Nanobody design against a Noctuidae chemosensory protein

Target, a chemosensory protein from Noctuidae: MKVLVLLLAAVVTAQYEEDTYGTDHDDLDIAAVVEDKDQFNSFVDCFIDEAPCDDVAETFKSVIPEAVLEACAKCTPAQKHIVRVFNESFKKKMPEKFQKFKNKYDPEGKYFDNFEAAVAAF

Starting nanobody (VHH), numbered sequentially along the chain: QVQLVESGGGPVEAGGSLRLSCAASGRTLSVGPMAWFRQAPGKEREFLSVLLLAFNRTSIADSVKGRFTMSRDPAKITVYLQMNGLKPEDTAVYYCAAGPRIASKFPESEDDYDDWGQGTQVTVSS

Predicted starting complex, target first:
């Protein structure tokens, strides 16, 4: 009985680690990014296809479609925090581009409320 | 435009220590890389260390690893180079440099940096 429980715990732990997006940028200081006007604009314009992406922005952009559709189900806690802080500042500082972002990634308006709710506590 | 001002250089005896400062002014440097380079007489400019501000990650060149440490003041856009166990071959002009963009890898080439200070002289006597 105890051996079987240990094996199940090990499998579950390995599965959770394999079921997240890559964690290479989980240490990003997103608060600093959203306060740096030029860098914040660069990320936004990359995400909405109005400017080229740097490597950091491309990494985040590559998962945006799935993260929106699935309410960040594969996001780590650090990634949920990055999303929450970014989205809050995005709505406040660039409301017109924020609408372009929603139109691109949630054109039917079905998913974004669940996406925001999923990261709200992070 | 950003302006970088190095300070803390000067004469020091071999075995001594100095702490260099680089203060930034102008537009914010809260996310880009900041680096230290040096140029000894008759030599090319040498990479010493870099701090990725957006990730709080550092790298330091093998030639000075164990003796030099890079750090920052989170309340200011100021970076430091702590130099211990100084040797006469550390005599050089020390430069602070700043890059324009967020980076997740350590940019170690002069060409990765757009903004440079005027430099501060470090002279290590025997």
């Amino acid at each position: 009985m105890k051996v079987l429980v240990l094996l199940l715990a090990a499998v579950v732990t390995a599965q959770y680690e394999e079921d997240t997006y890559g964690t290479d940028h989980d240490d990003l200081d997103i608060a600093a990014v959203v306060e740096d006007k030029d860098q914040f604009n660069s990320f936004v314009d990359c995400f909405i296809d109005e400017a080229p992406c740097d490597d950091v922005a491309e990494t985040f952009k590559s998962v945006i479609p799935e993260a929106v559709l699935e309410a960040c189900a594969k996001c780590t806690p650090a990634q949920k925090h990055i999303v929450r802080v970014f989205n809050e500042s995005f709505k406040k500082k660039m409301p017109e581009k924020f609408q372009k972002f929603k139109n691109k990634y949630d054109p039917e308006g079905k998913y974004f409320d669940n996406f925001e709710a999923a990261v709200a506590a992070f | 435009q950003v302006q970088l001002v190095e300070s803390g250089g000067g004469p020091v005896e071999a075995g001594g220590s100095l702490r260099l400062s680089c203060a930034a002014s102008g537009r914010t440097l809260s996310v880009g890389p900041m680096a230290w380079f040096r140029q000894a007489p008759g030599k090319e400019r040498e990479f010493l260390s870099v701090l990725l501000l957006a990730f709080n990650r550092t790298s330091i060149a093998d030639s000075v690893k164990g003796r030099f440490t890079m750090s920052r003041d989170p309340a200011k856009i100021t970076v430091y180079l702590q130099m211990n166990g100084l040797k006469p071959e550390d005599t050089a002009v020390y430069y602070c440099a700043a890059g324009p963009r967020i980076a997740s890898k350590f940019p170690e080439s002069e060409d990765d940096y757009d903004d440079w200070g005027q430099g501060t002289q470090v002279t290590v006597s025997s």

All structures and binding effects described here were predicted by computation, and none was measured experimentally.

1. F55L changed the binder's CDR2 residue Phe55, which packed against target His25, Asp27, Leu28 and Val56. The mutant was predicted to bind much more weakly than the starting design, which remained the working design. No reliable complex was obtained. Leucine is hydrophobic too, so the loss probably reflected its smaller size or its lack of a flat ring.

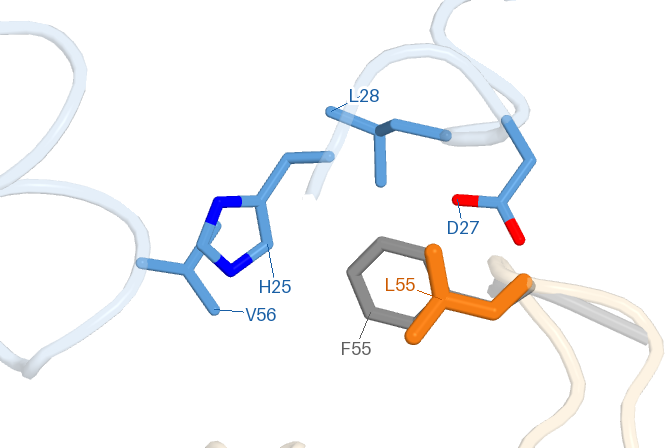
F55L overlaid on the earlier pose, with the old side chain in gray, the new one in orange, and target His25, Asp27, Leu28 and Val56 in blue. Dashes in these pictures mark polar contacts in a single prediction; the text follows the consensus of the predictions, so the two can differ.

2. G99Q and E108P altered two CDR3 residues, neither in steady contact with the target. Together they were computed to be strongly unfavorable and were dropped. The model could not place this mutant with confidence. Adding a side chain at a glycine and introducing a proline both restrict the backbone, so either may have distorted the loop.

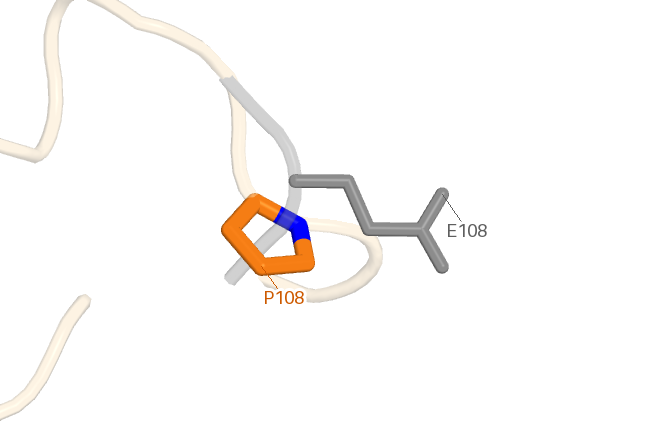
E108P overlaid on the earlier pose, with no target residue close enough to draw.

3. S30D, F55R and I102H spanned all three CDRs. Ser30 grazed target Ala32 and Asp36, and Phe55 lay on the patch around target His25. Ile102 packed against target Gln39, Phe43 and Val56, with a backbone hydrogen bond to Gln39. The combination ranked far lower and was discarded. Its binding mode was uncertain. Putting polar groups in place of two hydrophobic anchors was a plausible cause, as was adding an acid near target Asp36.

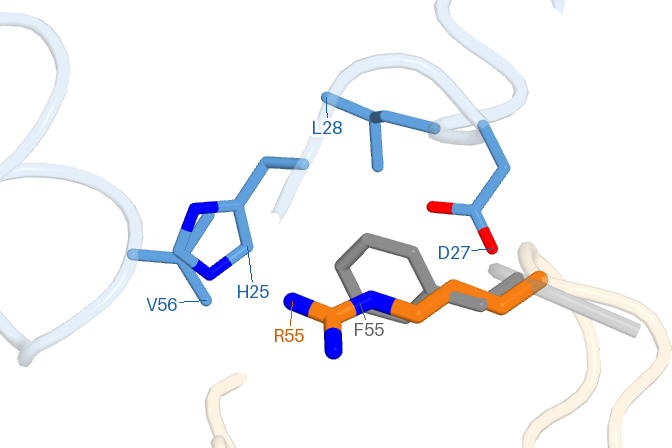
F55R overlaid on the earlier pose, beside target His25, Asp27, Leu28 and Val56.

4. F55E put an acid in place of the ring that covered target His25, Asp27, Leu28 and Val56. This was predicted to be severely damaging, and Phe55 stayed. No dependable pose emerged. Glutamate presumably lost the ring's packing while bringing negative charge close to target Asp27.

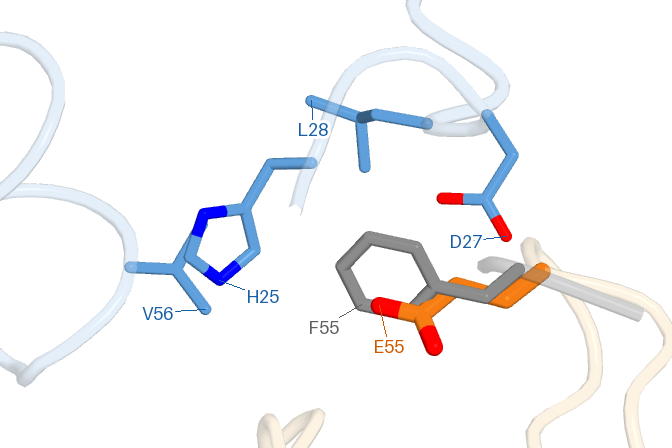
F55E overlaid on the earlier pose, near target His25, Asp27, Leu28 and Val56.

5. F55V tried a short, branched side chain against the same target residues. By the score it was far inferior to the working design, which was kept. The complex was again poorly defined. Together with the leucine result, this suggested that hydrophobicity alone was not enough here.

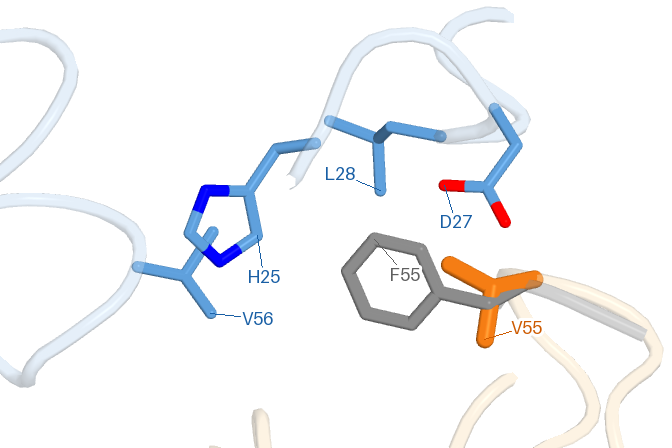
F55V overlaid on the earlier pose, with target His25, Asp27, Leu28 and Val56.

6. S30W, F55Y and I102L replaced the serine at the edge of target Ala32 and Asp36, the ring on the His25 patch, and the isoleucine against target Gln39, Phe43 and Val56. The mutant was predicted to bind more tightly and became the working design. Tyr55 hydrogen-bonded to target His25 and packed on His25, Asp27 and Leu28, though no longer on Val56. Leu102 kept the isoleucine's packing partners without its backbone hydrogen bond, while Trp30 only brushed target Asp36. The binder's Val31 also gained a backbone hydrogen bond to Asp36. A ring able to hydrogen-bond may have suited this partly polar patch, but no single mutation could be credited.

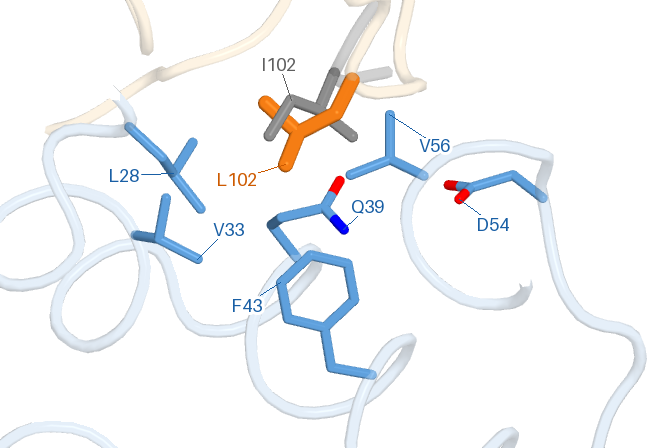
I102L among target Leu28, Val33, Gln39, Phe43, Asp54 and Val56.

7. A54Y and R101Y introduced two tyrosines. The binder's Ala54, in CDR2, had a backbone-to-backbone hydrogen bond with target Asp29, and Arg101, in CDR3, rested against target Asp54. The pair ranked far below the working design and was not kept. No trustworthy pose was found. Bulk at position 54 may have pushed the backbones apart, or losing the positive charge near target Asp54 may have mattered.

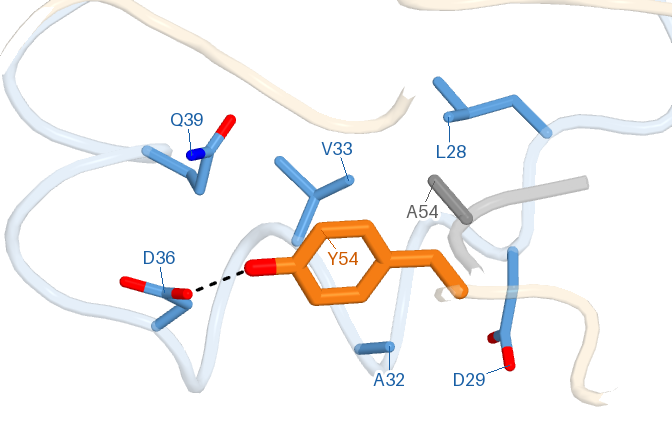
A54Y with target Leu28, Asp29, Ala32, Val33, Asp36 and Gln39.

8. V31Y enlarged a CDR1 residue that packed on target Ala32, Val33, Asp36 and Gln39 and made a backbone hydrogen bond to Asp36. The change was computed to be highly unfavorable, so Val31 was retained. Tyr31 packed only on Ala32 and Asp36, and the hydrogen bond was gone. The ring was probably too large for the space that valine filled on this largely helical surface.

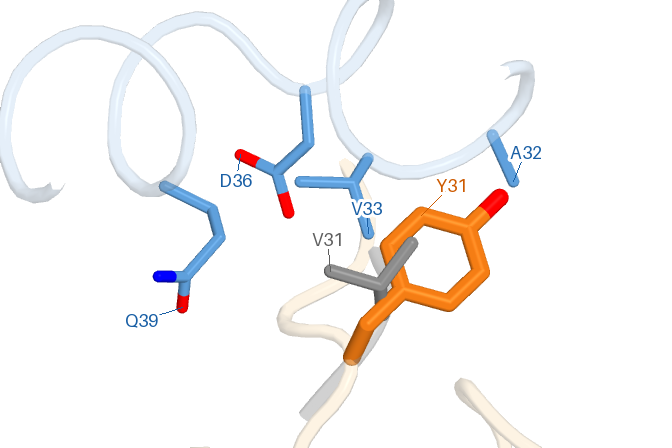
V31Y against target Ala32, Val33, Asp36 and Gln39.

9. Y55F and R101K were both conservative mutations. Tyr55 had hydrogen-bonded to target His25 and packed on His25, Asp27 and Leu28, while Arg101 touched target Asp54. Weaker binding was predicted, and the working design stood. Phe55 regained contact with target Val56 but lost the hydrogen bond, and Lys101 still lay against target Asp54. The missing hydroxyl was a likely cause, although the lysine could also have contributed.

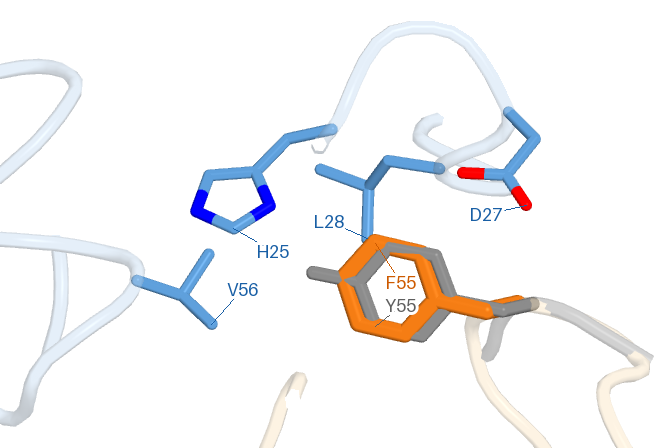
Y55F beside target His25, Asp27, Leu28 and Val56.

10. R27P and L102S changed CDR1 and CDR3. The binder's Arg27 formed salt bridges with target Asp36 and Asp38, and Leu102 packed on target Gln39, Phe43 and Val56. The mutant scored as greatly inferior and was set aside. Its position on the target could not be settled. Proline cannot form salt bridges and serine covers little hydrophobic surface, so either mutation could have accounted for the drop.

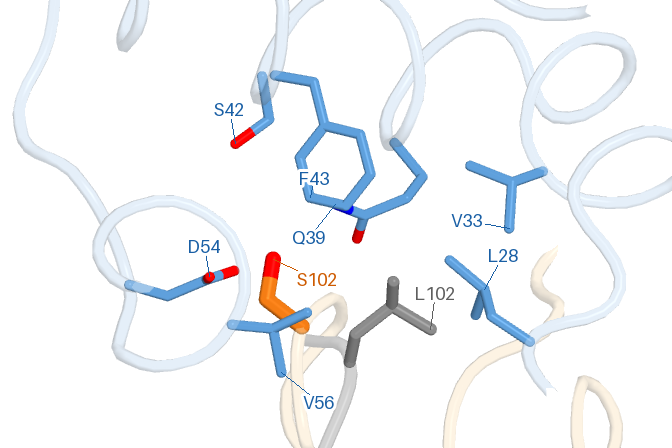
L102S overlaid on the earlier pose, among target Leu28, Val33, Gln39, Ser42, Phe43, Asp54 and Val56.

11. L29F, Y55V and P100R came together. The binder's Leu29 packed on target Glu35, Tyr55 was bonded to target His25, and Pro100 skimmed target Gln39. The set was predicted to be very damaging and was not carried forward. Phe29 reached target Asp36 as well as Glu35, Arg100 still hardly met Gln39, and Leu102 gained a backbone hydrogen bond to target Asp54. Val55 kept target Asp27 and Leu28 but lost His25 entirely. That loss probably outweighed the gains, given valine's result in mutant 5.

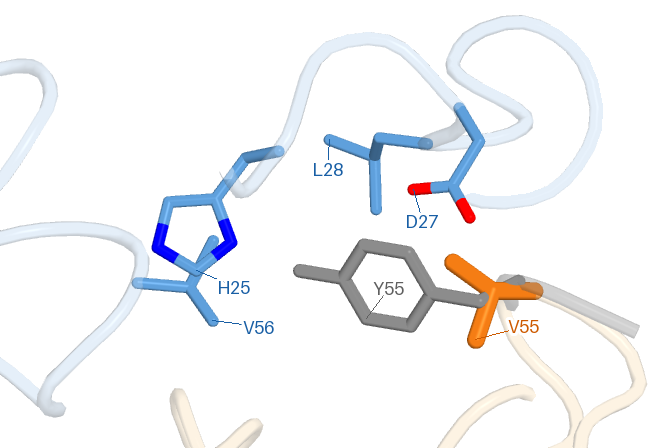
Y55V with target His25, Asp27, Leu28 and Val56.

12. Y55N exchanged the tyrosine on target His25, Asp27 and Leu28 for a small amide. Predicted binding was far weaker, and Tyr55 remained. The model gave no convincing complex. Asparagine can hydrogen-bond, but it apparently could not substitute for the reach and packing of the ring.

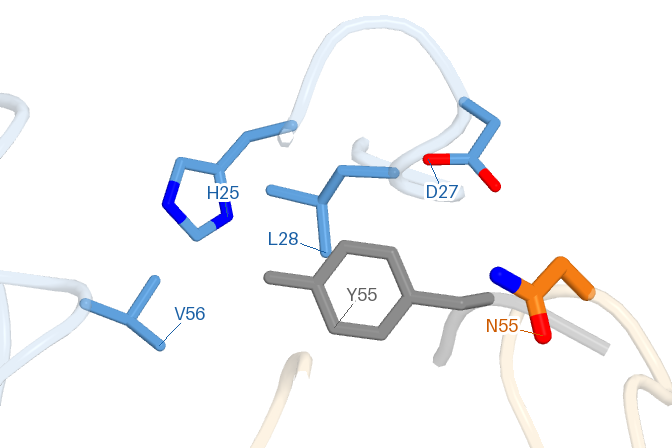
Y55N overlaid on the earlier pose, near target His25, Asp27, Leu28 and Val56.

13. W30R and A103S changed Trp30 in CDR1, which only brushed target Asp36, and Ala103 in CDR3, which had no lasting target contact. This mutant ranked higher and took over as the working design. Arg30 was just as peripheral, and Ser103 made no steady contact. The binder's Arg27 lost its salt bridge to target Asp36, and Leu102 lost its packing on target Phe43. The contacts did not explain the gain, though added positive charge may have suited the acidic surface.

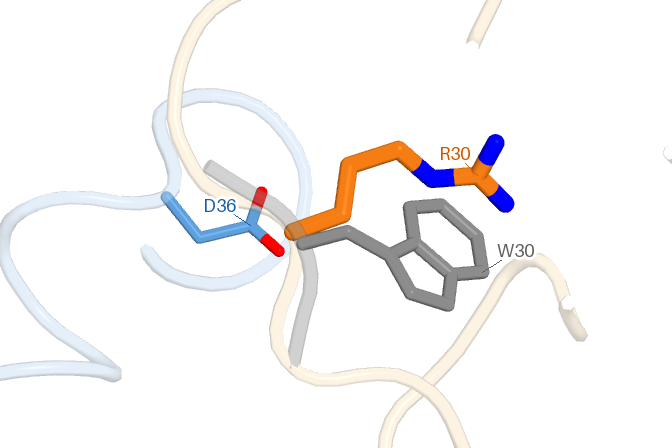
W30R next to target Asp36.

14. G99N added a side chain at a CDR3 position with no steady target contact. It was predicted to be advantageous and was adopted into the working design. Asn99 made no steady contact either, but the binder's Arg27 recovered its salt bridge to target Asp36, Arg30 packed on target Glu35, and Leu102 reached target Leu28. Val31 lost its backbone hydrogen bond to Asp36. The effect was probably indirect, through loop shape. Glutamine here had been part of the much lower-ranked mutant 2, but alongside E108P and in an earlier design.

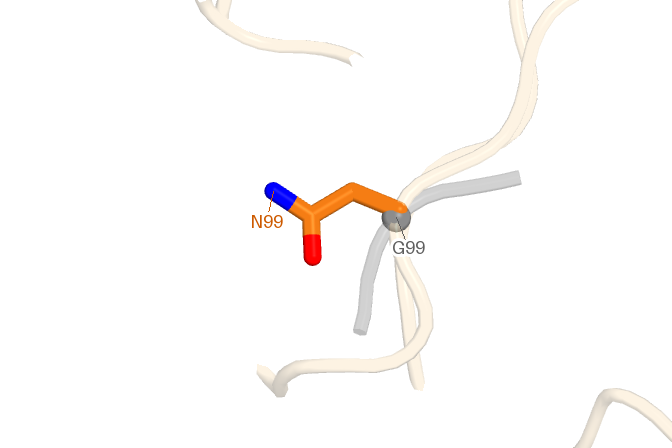
G99N, with no target residue near enough to be shown.

15. Y55F, S104L and D112E combined one CDR2 and two CDR3 mutations. Tyr55 hydrogen-bonded to target His25, Ser104 lightly touched target His25 and Val56, and Asp112 had no steady contact. The computed effect was strongly unfavorable, leaving the working design unchanged. Leu104 packed on His25 and Val56, whereas Phe55 kept only target Asp27 and Leu28, and Glu112 stayed off the interface. The binder's Arg27 lost its salt bridges to target Asp36 and Asp38. Leucine may have displaced the ring from His25 and shifted the nanobody, but the mutations were not tested separately.

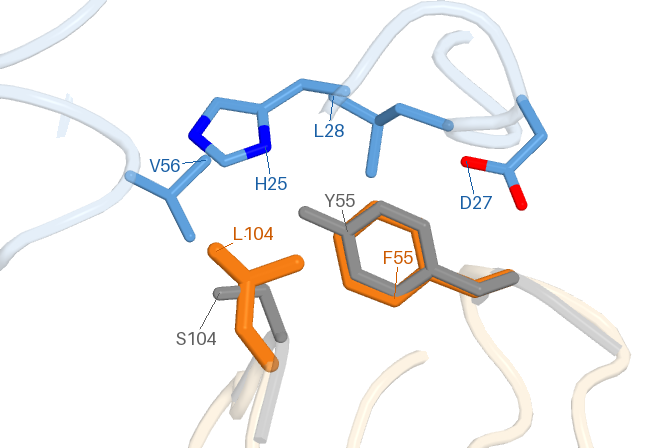
Y55F and S104L with target His25, Asp27, Leu28 and Val56.

Mutant 14 was the best design overall, carrying S30R, F55Y, G99N, I102L and A103S. It ranked far higher than the start, and its interface was predicted with confidence.

Final sequence: QVQLVESGGGPVEAGGSLRLSCAASGRTLRVGPMAWFRQAPGKEREFLSVLLLAYNRTSIADSVKGRFTMSRDPAKITVYLQMNGLKPEDTAVYYCAANPRLSSKFPESEDDYDDWGQGTQVTVSS

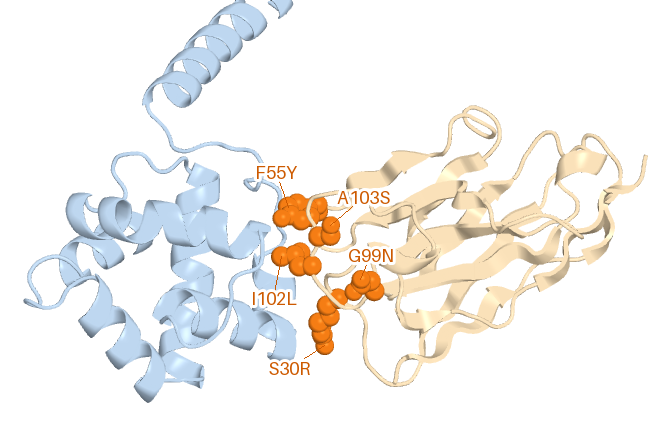
The whole final complex, with the target in pale blue, the binder in pale orange, and side chains that differ from the start as orange spheres.

The predictions favored an aromatic ring at binder position 55, against target His25, Asp27 and Leu28. Tyrosine, which also hydrogen-bonded to His25, appeared preferable, although it was never compared with phenylalanine in isolation. Compact hydrophobic side chains supplied further packing: Val31 on target Ala32, Val33, Asp36 and Gln39, and Leu102 on target Leu28, Gln39, Phe43 and Val56, with a backbone hydrogen bond to Gln39.

Around these, the modelled interface met the target's acids with arginines. The binder's Arg27 paired with target Asp36 and Asp38, and Arg30 lay against target Glu35 and Asp36. Arg57, which was never varied, paired with target Asp27 and hydrogen-bonded to the backbone of Asp24. The binder's small Ala54 held a backbone hydrogen bond with target Asp29, and Asn99 seemed to help indirectly.

The predictions argued most clearly against non-aromatic residues at binder position 55 and a bulky ring at 31. Polar residues at 102, bulk at 54 and loss of Arg27 also looked worth avoiding, though each was seen only in combination with other mutations.